# Substitutions in a minibinder against a rhodanese domain-containing protein

The binder covers a surface of a rhodanese domain-containing protein where an acidic loop lies beside the end of a helix and the turn that follows it. The binder is a helical miniprotein of 70 residues.

Target sequence: MSYAGDLTPQDAWAKLQEGAILVDVRTEGEWAHIGIPDTKATENDPLFIQWNLAGGIPNSRFIEDLQQQAPEDDGVELVFLCRSGQRSISAAIAATQAGFTAYNVLEGFEGEPDRYGERTVNGWKNRGLPTNLGTE

Starting binder: SEEMVARQRRHIRRNVRSPEALARLERKLDEFAESDFESPAAERLAVRPFEARFERLAARVLEQQRRAAQ

Computed backbone of the complex, before any changes:
């Protein structure tokens, strides 16, 4: 197994209710302008660690930062979230290779764009899970 | 990689008494050993970060075990 598995946004929410930690791997710009998951009704605050930096540059410190921020508990589960579910797969694989138990959130925060570039069908936000929306 | 995994597996099998904790730690070793790395160089680079975290996790398990025995 390259990582622990995929979760729908709803299954990810259930995991967070049980103590899993959400790791949002989008860029700072995405957090600021699009918004972030609101996990106040769950057990833990999210971690925010970019998988890629602005301009698409790989974050060479991703695993180091994750190791510094995540708990030192062999039972803890991490749930990785990105925009549409692609970067979070890469992040979950890397985390697994570093000894974490890592899940990926299908559909990401905003889901996939339609033919007009609109993201209105799936993803954490469109599935109605709690968010703190940004300025856009 | 194989040497590190074998060494860590022997250590936890010798010292961890909880079957549940041992199973979780062994699973992490198995996942590392079975991982599809992009290249042999990528695998070599992953060894130190993995081992560092693994050793910290194992140490916490053993500390919890020691406290439970008191």
């Amino acid at each position: 197994m390259s990582y622990a598995g995929d979760l729908t946004p709803q299954d990810a929410w259930a995991k967070l209710q049980e103590g899993a930690i959400l790791v949002d791997v989008r860029t700072e710009g995405e957090w600021a302008h699009i918004g972030i998951p609101d996990t106040k009704a769950t057990e833990n605050d999210p971690l925010f660690i970019q998988w890629n930096l602005a301009g698409g540059i790989p974050n060479s410190r991703f695993i180091e930062d994750l190791q510094q921020q995540a708990p030192e508990d062999d039972g803890v589960e991490l749930v990785f979230l990105c925009r549409s579910g692609q970067r979070s797969i890469s992040a979950a694989i890397a985390a697994t290779q570093a000894g974490f138990t890592a899940y990926n959130v299908l559909e990401g925060f905003e889901g996939e764009p339609d033919r007009y570039g609109e993201r209105t069908v799936n993803g954490w936000k469109n599935r109605g899970l709690p968010t703190n929306l940004g300025t856009e | 990689s194989e040497e590190m995994v074998a060494r860590q597996r022997r250590h936890i099998r010798r010292n961890v008494r909880s079957p549940e904790a041992l199973a979780r730690l062994e699973r992490k070793l198995d996942e590392f050993a079975e991982s599809d790395f992009e290249s042999p160089a990528a695998e070599r680079l992953a060894v130190r970060p993995f081992e560092a975290r693994f050793e910290r996790l194992a140490a916490r398990v053993l500390e919890q075990q020691r406290r439970a025995a008191q």

All structures and binding changes here are computational predictions, not experimental observations.

The target's acidic loop, Glu72 to Asp74, meets binder Arg24 and Lys28 from helix 2 and Arg56, Leu57, Arg60 and Val61 from helix 3. Binder Phe32, Ser35 and Phe37 gather around target Gln97 at the helix end. Each variant is made from the parent, meaning the best design so far.

## Phe37Tyr

Phe37Tyr is flagged for lower predicted affinity. Phe37, in the binder loop between helices 2 and 3, rests against target Gln97. Tyrosine adds only a hydroxyl, yet the variant cannot be placed reliably, which suggests that the site dislikes the extra length or polarity. Phenylalanine stays.

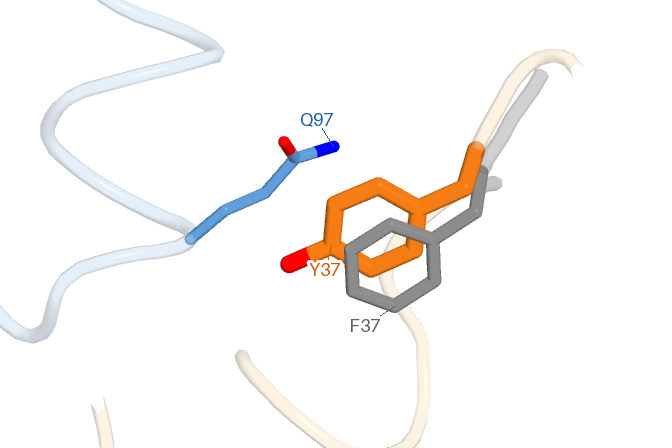
Phe37Tyr laid onto the parent's pose near target Gln97, with the old side chain gray, the new one orange and the target blue. The close-ups each come from a single predicted structure, whose polar contacts are dashed; the text counts only contacts that most of the models share.

## Leu57Arg

For Leu57Arg, modelled affinity is lower than the parent's. Leu57 in helix 3 lies along target Glu72, Asp73 and Asp74. A positive charge might seem suited to these acids, but no dependable binding mode emerges. The position may need compact packing more than charge, and leucine is retained.

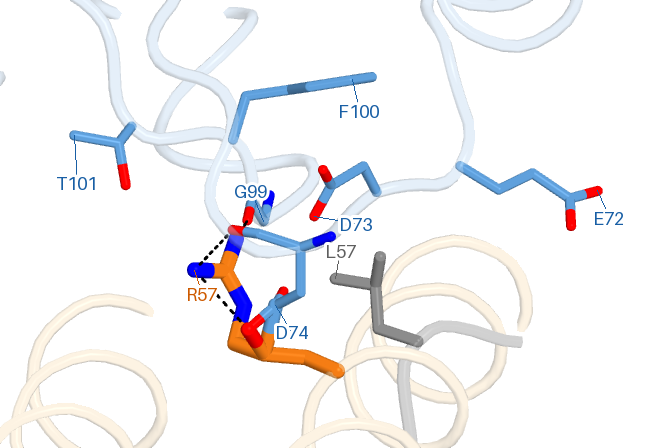
Leu57Arg with target Glu72 to Asp74 and Gly99 to Thr101.

## Leu57His

The computed verdict on Leu57His is detrimental. A rigid, polar ring replaces the leucine against the acidic loop, and the binder's placement becomes uncertain. As with arginine, loss of a well-shaped aliphatic group is a plausible cause. The parent is unchanged.

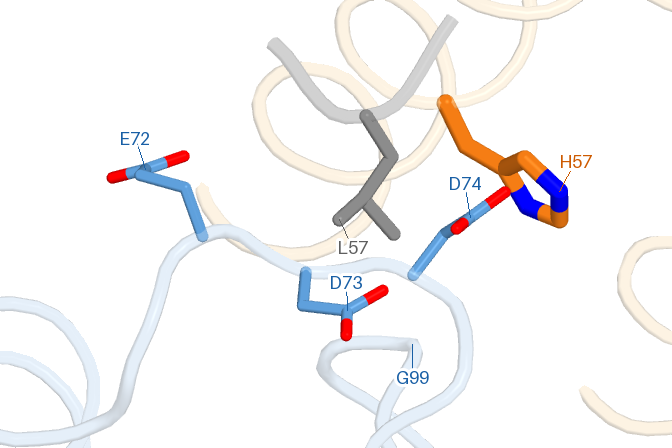
Leu57His with target Glu72, Asp73, Asp74 and Gly99.

## Ser35Arg, Asp36Leu, Arg53Met and Leu57Met

Relative to the parent, this combination weakens the predicted association and is dropped. In the parent's loop, Ser35 hydrogen-bonds to target Gln97, which Asp36 only grazes. In helix 3, Arg53 bonds to the backbone of target Pro71 and lies over Gly99 and Phe100, a turn from binder Leu57. Methionine cannot donate that bond, but without a trustworthy structure or separate variants, no one substitution can be blamed.

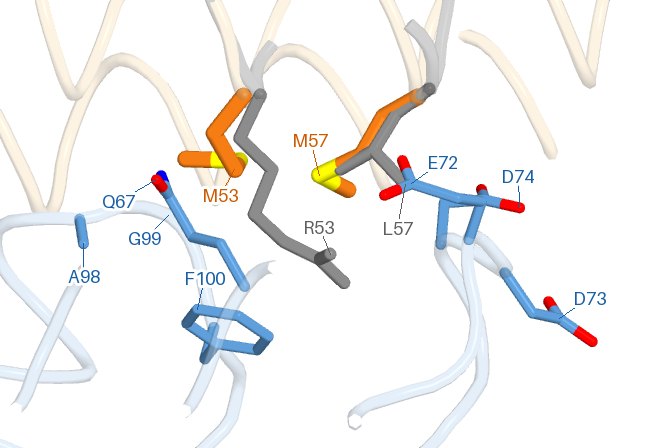
Arg53Met and Leu57Met laid onto the parent's pose, near target Glu72 to Asp74 and Ala98 to Phe100.

## Arg24Lys, Phe32Thr, Phe37Ser and Arg53Ile

Predicted affinity goes down with this set, so the parent stands. The set removes two aromatic rings from target Gln97, alters the residue that salt-bridges target Asp74, and gives up the donor to the target's Pro71 backbone. Any of these could matter, and the new contacts are unresolved.

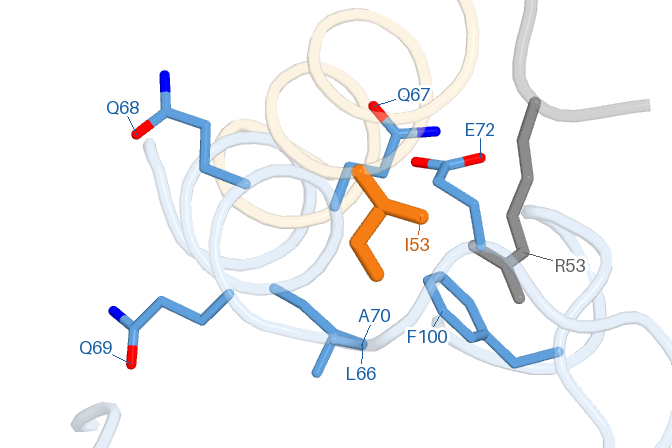
Arg53Ile laid onto the parent's pose, near target Leu66 to Ala70, Glu72 and Phe100.

## Arg24Lys

Arg24Lys alone has lower computed affinity than the parent. Arg24 in helix 2 lies against target Asp74 and Gly75 and forms a salt bridge with the aspartate. Lysine keeps the charge but yields no reliable complex, so arginine's reach or its flat, multiple-donor head probably matters. Arginine stays.

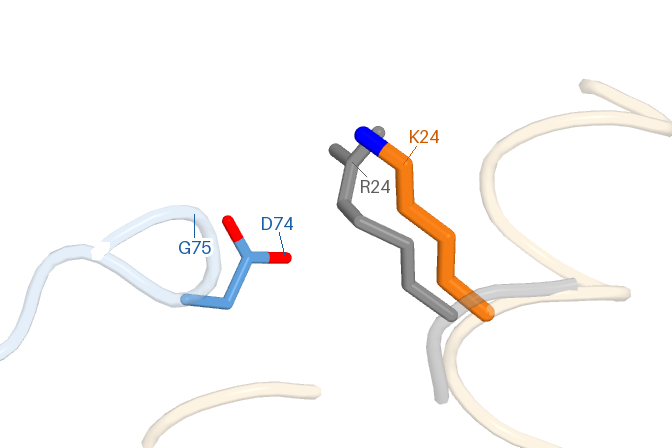
Arg24Lys with target Asp74 and Gly75.

## Lys28Tyr

Lys28Tyr is predicted to be detrimental and is set aside. Lys28 in helix 2 touches target Asp74 and hydrogen-bonds to Thr101 and the Gly99 backbone, linking two parts of the site. A stiff phenol is unlikely to reproduce the amine's bonds, although the variant's geometry is too uncertain to confirm this.

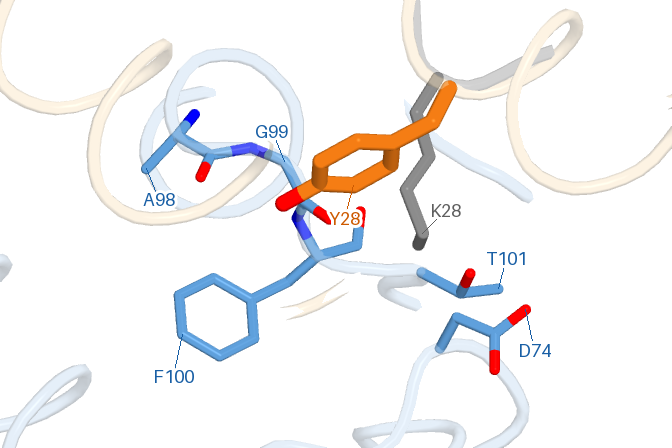
Lys28Tyr laid onto the parent's pose, near target Asp74 and Ala98 to Thr101.

## Glu31Lys, Phe37His, Phe50Tyr and Arg60Phe

Together these substitutions weaken the modelled association, and none is kept. In the parent, Glu31 meets target Thr96, Phe37 meets Gln97, Phe50 covers Ala98 and Gly99, and Arg60 bonds to the Glu72 backbone. Phenylalanine at 60 offers the acidic loop neither a donor nor a charge. That is only one possible cause, since the variant has no settled placement.

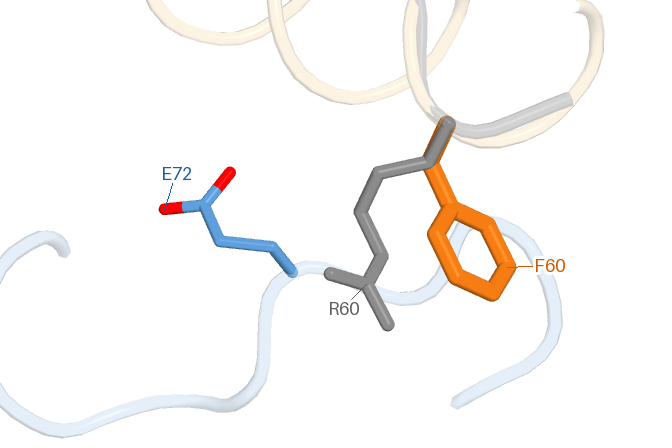
Arg60Phe laid onto the parent's pose beside target Glu72.

## Gln64Arg

Gln64Arg is flagged for higher predicted affinity. Gln64, late in helix 3, makes no lasting contact with the target, whereas arginine forms a salt bridge with target Asp74. The longer, positive side chain appears to extend the binder's hold on the acidic loop. This variant becomes the parent.

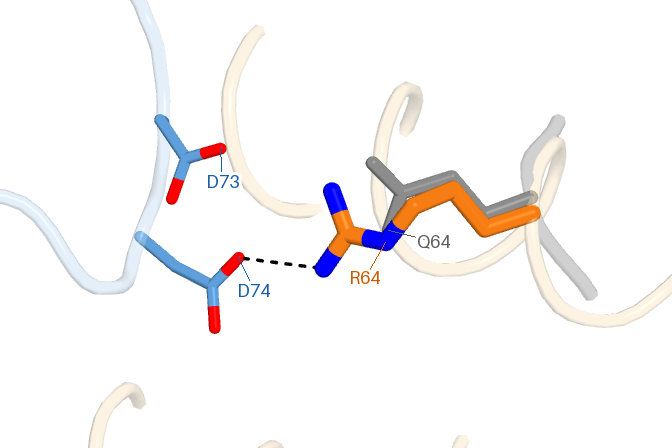
Gln64Arg with target Asp73 and Asp74.

## Asp36Val

Expected affinity for Asp36Val is lower than the parent's. Loop residue Asp36 brushes target Met1, Ser2 and Gln97, and valine retains only the faint Gln97 contact. Binder Ser35 gains packing against Gln97, but Phe37 loses it, and Glu31 leaves target Thr96. A β-branched residue may reshape the loop and shift its neighbours. It is not carried forward.

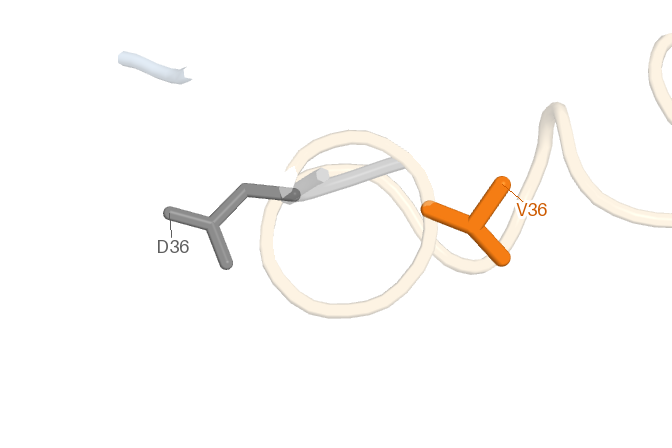
Asp36Val, with the parent laid onto the new pose and no target residue close enough to draw.

## Ala21Gly

The computed verdict on Ala21Gly is strongly detrimental. Ala21 in helix 2 has only marginal contact with target Asp74, too little to explain the result or why the variant cannot be placed with confidence. Glycine may loosen the helix that presents binder Arg24 and Lys28. Alanine stays.

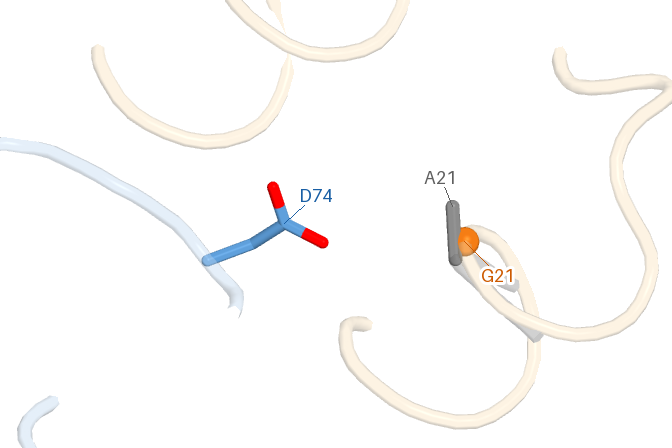
Ala21Gly laid onto the parent's pose near target Asp74.

## Glu31Leu, Glu34Arg, Asp36Pro and Leu45Glu

Relative to the parent, this combination greatly strengthens the predicted association. Where Glu31 in helix 2 met target Thr96, Leu31 sits against Tyr3 and Ala4. Pro36 replaces the aspartate's glancing contacts with packing against target Ser2 and Ile93. Arg34 only skims target Met1 and Ser2, and position 45 in helix 3 has no steady contact before or after.

The unchanged binder Arg27 now lies against target Ala4 and hydrogen-bonds to its backbone and to Tyr103, while binder Phe50 loses target Ala98. Nonpolar side chains at 31 and 36 plausibly help draw the target's N-terminal segment into the interface, though no substitution's share is isolated. All four enter the new parent.

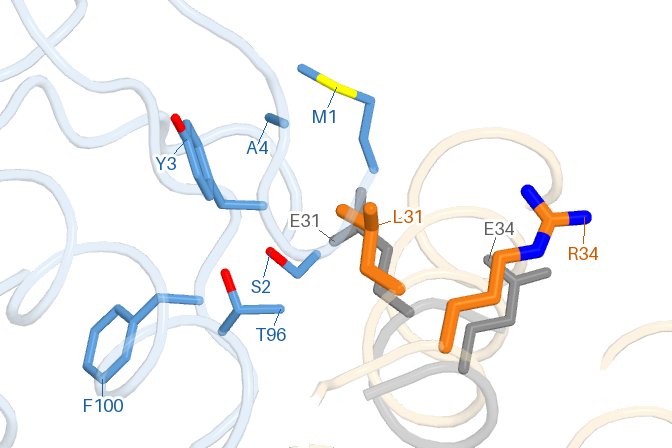
Glu31Leu and Glu34Arg with target Met1 to Ala4, Thr96 and Phe100.

## Phe37Pro

Predicted affinity falls sharply with Phe37Pro. Proline hardly reaches target Gln97, against which the ring rested. Farther away, binder Arg27 loses its Ala4 packing and Tyr103 bond, and Lys28 loses its bond to the target's Gly99 backbone. Losing the ring while placing two prolines in a row may shift how helix 2 sits. The parent is kept.

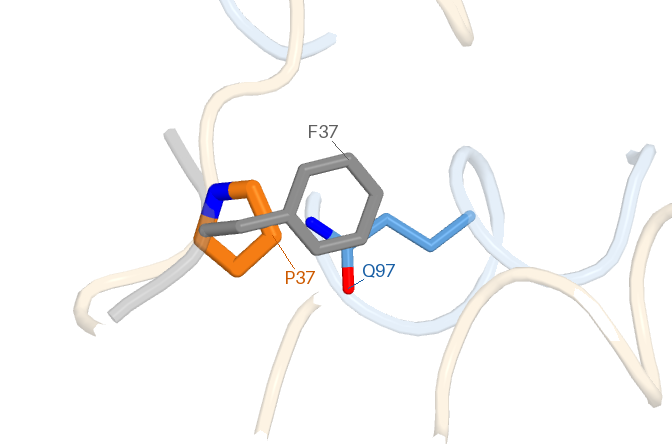
Phe37Pro with target Gln97.

## Leu31Met

Leu31Met has far lower modelled affinity than the parent. Leucine fits against target Tyr3 and Ala4, whereas the methionine variant has no convincing docked arrangement. Both residues are hydrophobic, so leucine's branched, less flexible shape seems important in this parent. Leucine is retained.

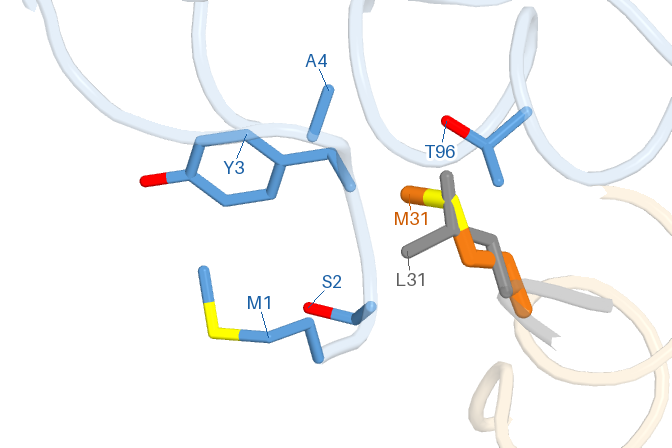
Leu31Met with target Met1 to Ala4 and Thr96.

## Leu57Ile

Leu57Ile is predicted to be essentially inconsequential. Isoleucine keeps contact with target Glu72 and Asp74 but not Asp73. Binder Arg60 gains a salt bridge with Glu72, and Phe50 loses contact with target Gln97. These shifts may offset each other, consistent with a site that accepts branched aliphatic residues. The parent keeps Leu57.

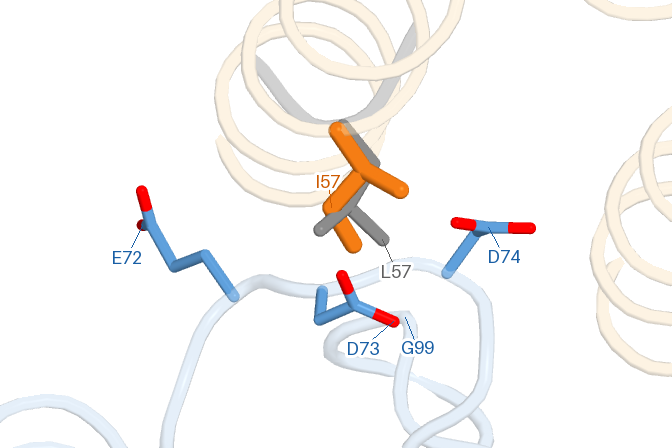
Leu57Ile with target Glu72, Asp73, Asp74 and Gly99.

## Leu31Ala, Phe32Trp, Arg34Asn and Arg60Lys

Compared with the parent, this set greatly weakens the computed association and is not adopted. Alanine offers less surface to target Tyr3 and Ala4, tryptophan may crowd Gln97, and lysine may not reproduce arginine's bond to the Glu72 backbone. Binder Arg34 had little contact to lose. The predicted complex is unreliable, and the effects cannot be separated.

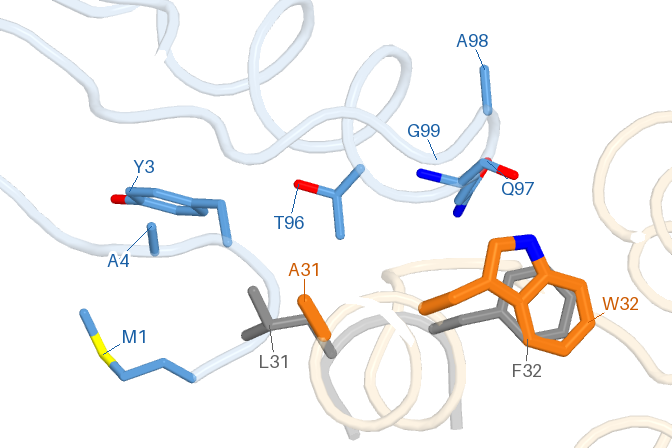
Leu31Ala and Phe32Trp laid onto the parent's pose, near target Tyr3, Ala4 and Thr96 to Gly99.

## The resulting design

The best design carries Gln64Arg together with Glu31Leu, Glu34Arg, Asp36Pro and Leu45Glu. Its interface is modelled with confidence, and its predicted binding is far better than that of the starting binder.

Final binder: SEEMVARQRRHIRRNVRSPEALARLERKLDLFARSPFESPAAEREAVRPFEARFERLAARVLERQRRAAQ

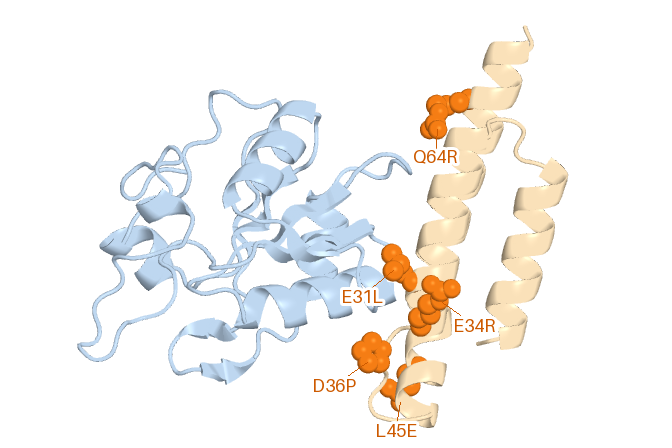
The whole final complex, with the target pale blue, the binder pale orange and side chains that differ from the start as orange spheres.

## What the target wants from a binder

At the target's acidic loop, the predictions favor arginines around a branched aliphatic residue. Binder Arg24 pairs with Asp74, Arg53 and Arg56 with Glu72, and Arg64 with Asp73 and Asp74, while Arg60 bonds to the loop's backbone. Among them, position 57 does best with leucine or isoleucine.

At the helix end and turn, they favor keeping binder Phe32, Ser35, Phe37 and Phe50 around target Gln97, with Lys28 donating hydrogen bonds to Gly99 and Thr101. Of these binder positions, only 28 and 37 are tested alone. At the target's N-terminus, they favor binder Leu31, accompanied by Arg27 and Pro36, whose individual contributions are unknown.

The substitutions to avoid, according to the predictions, are glycine at 21, tyrosine at 28, valine at 36, tyrosine or proline at 37, and arginine or histidine at 57. Lysine at 24 and methionine at 31 also cost predicted affinity, which suggests that this target selects for side-chain shape as well as charge and hydrophobicity.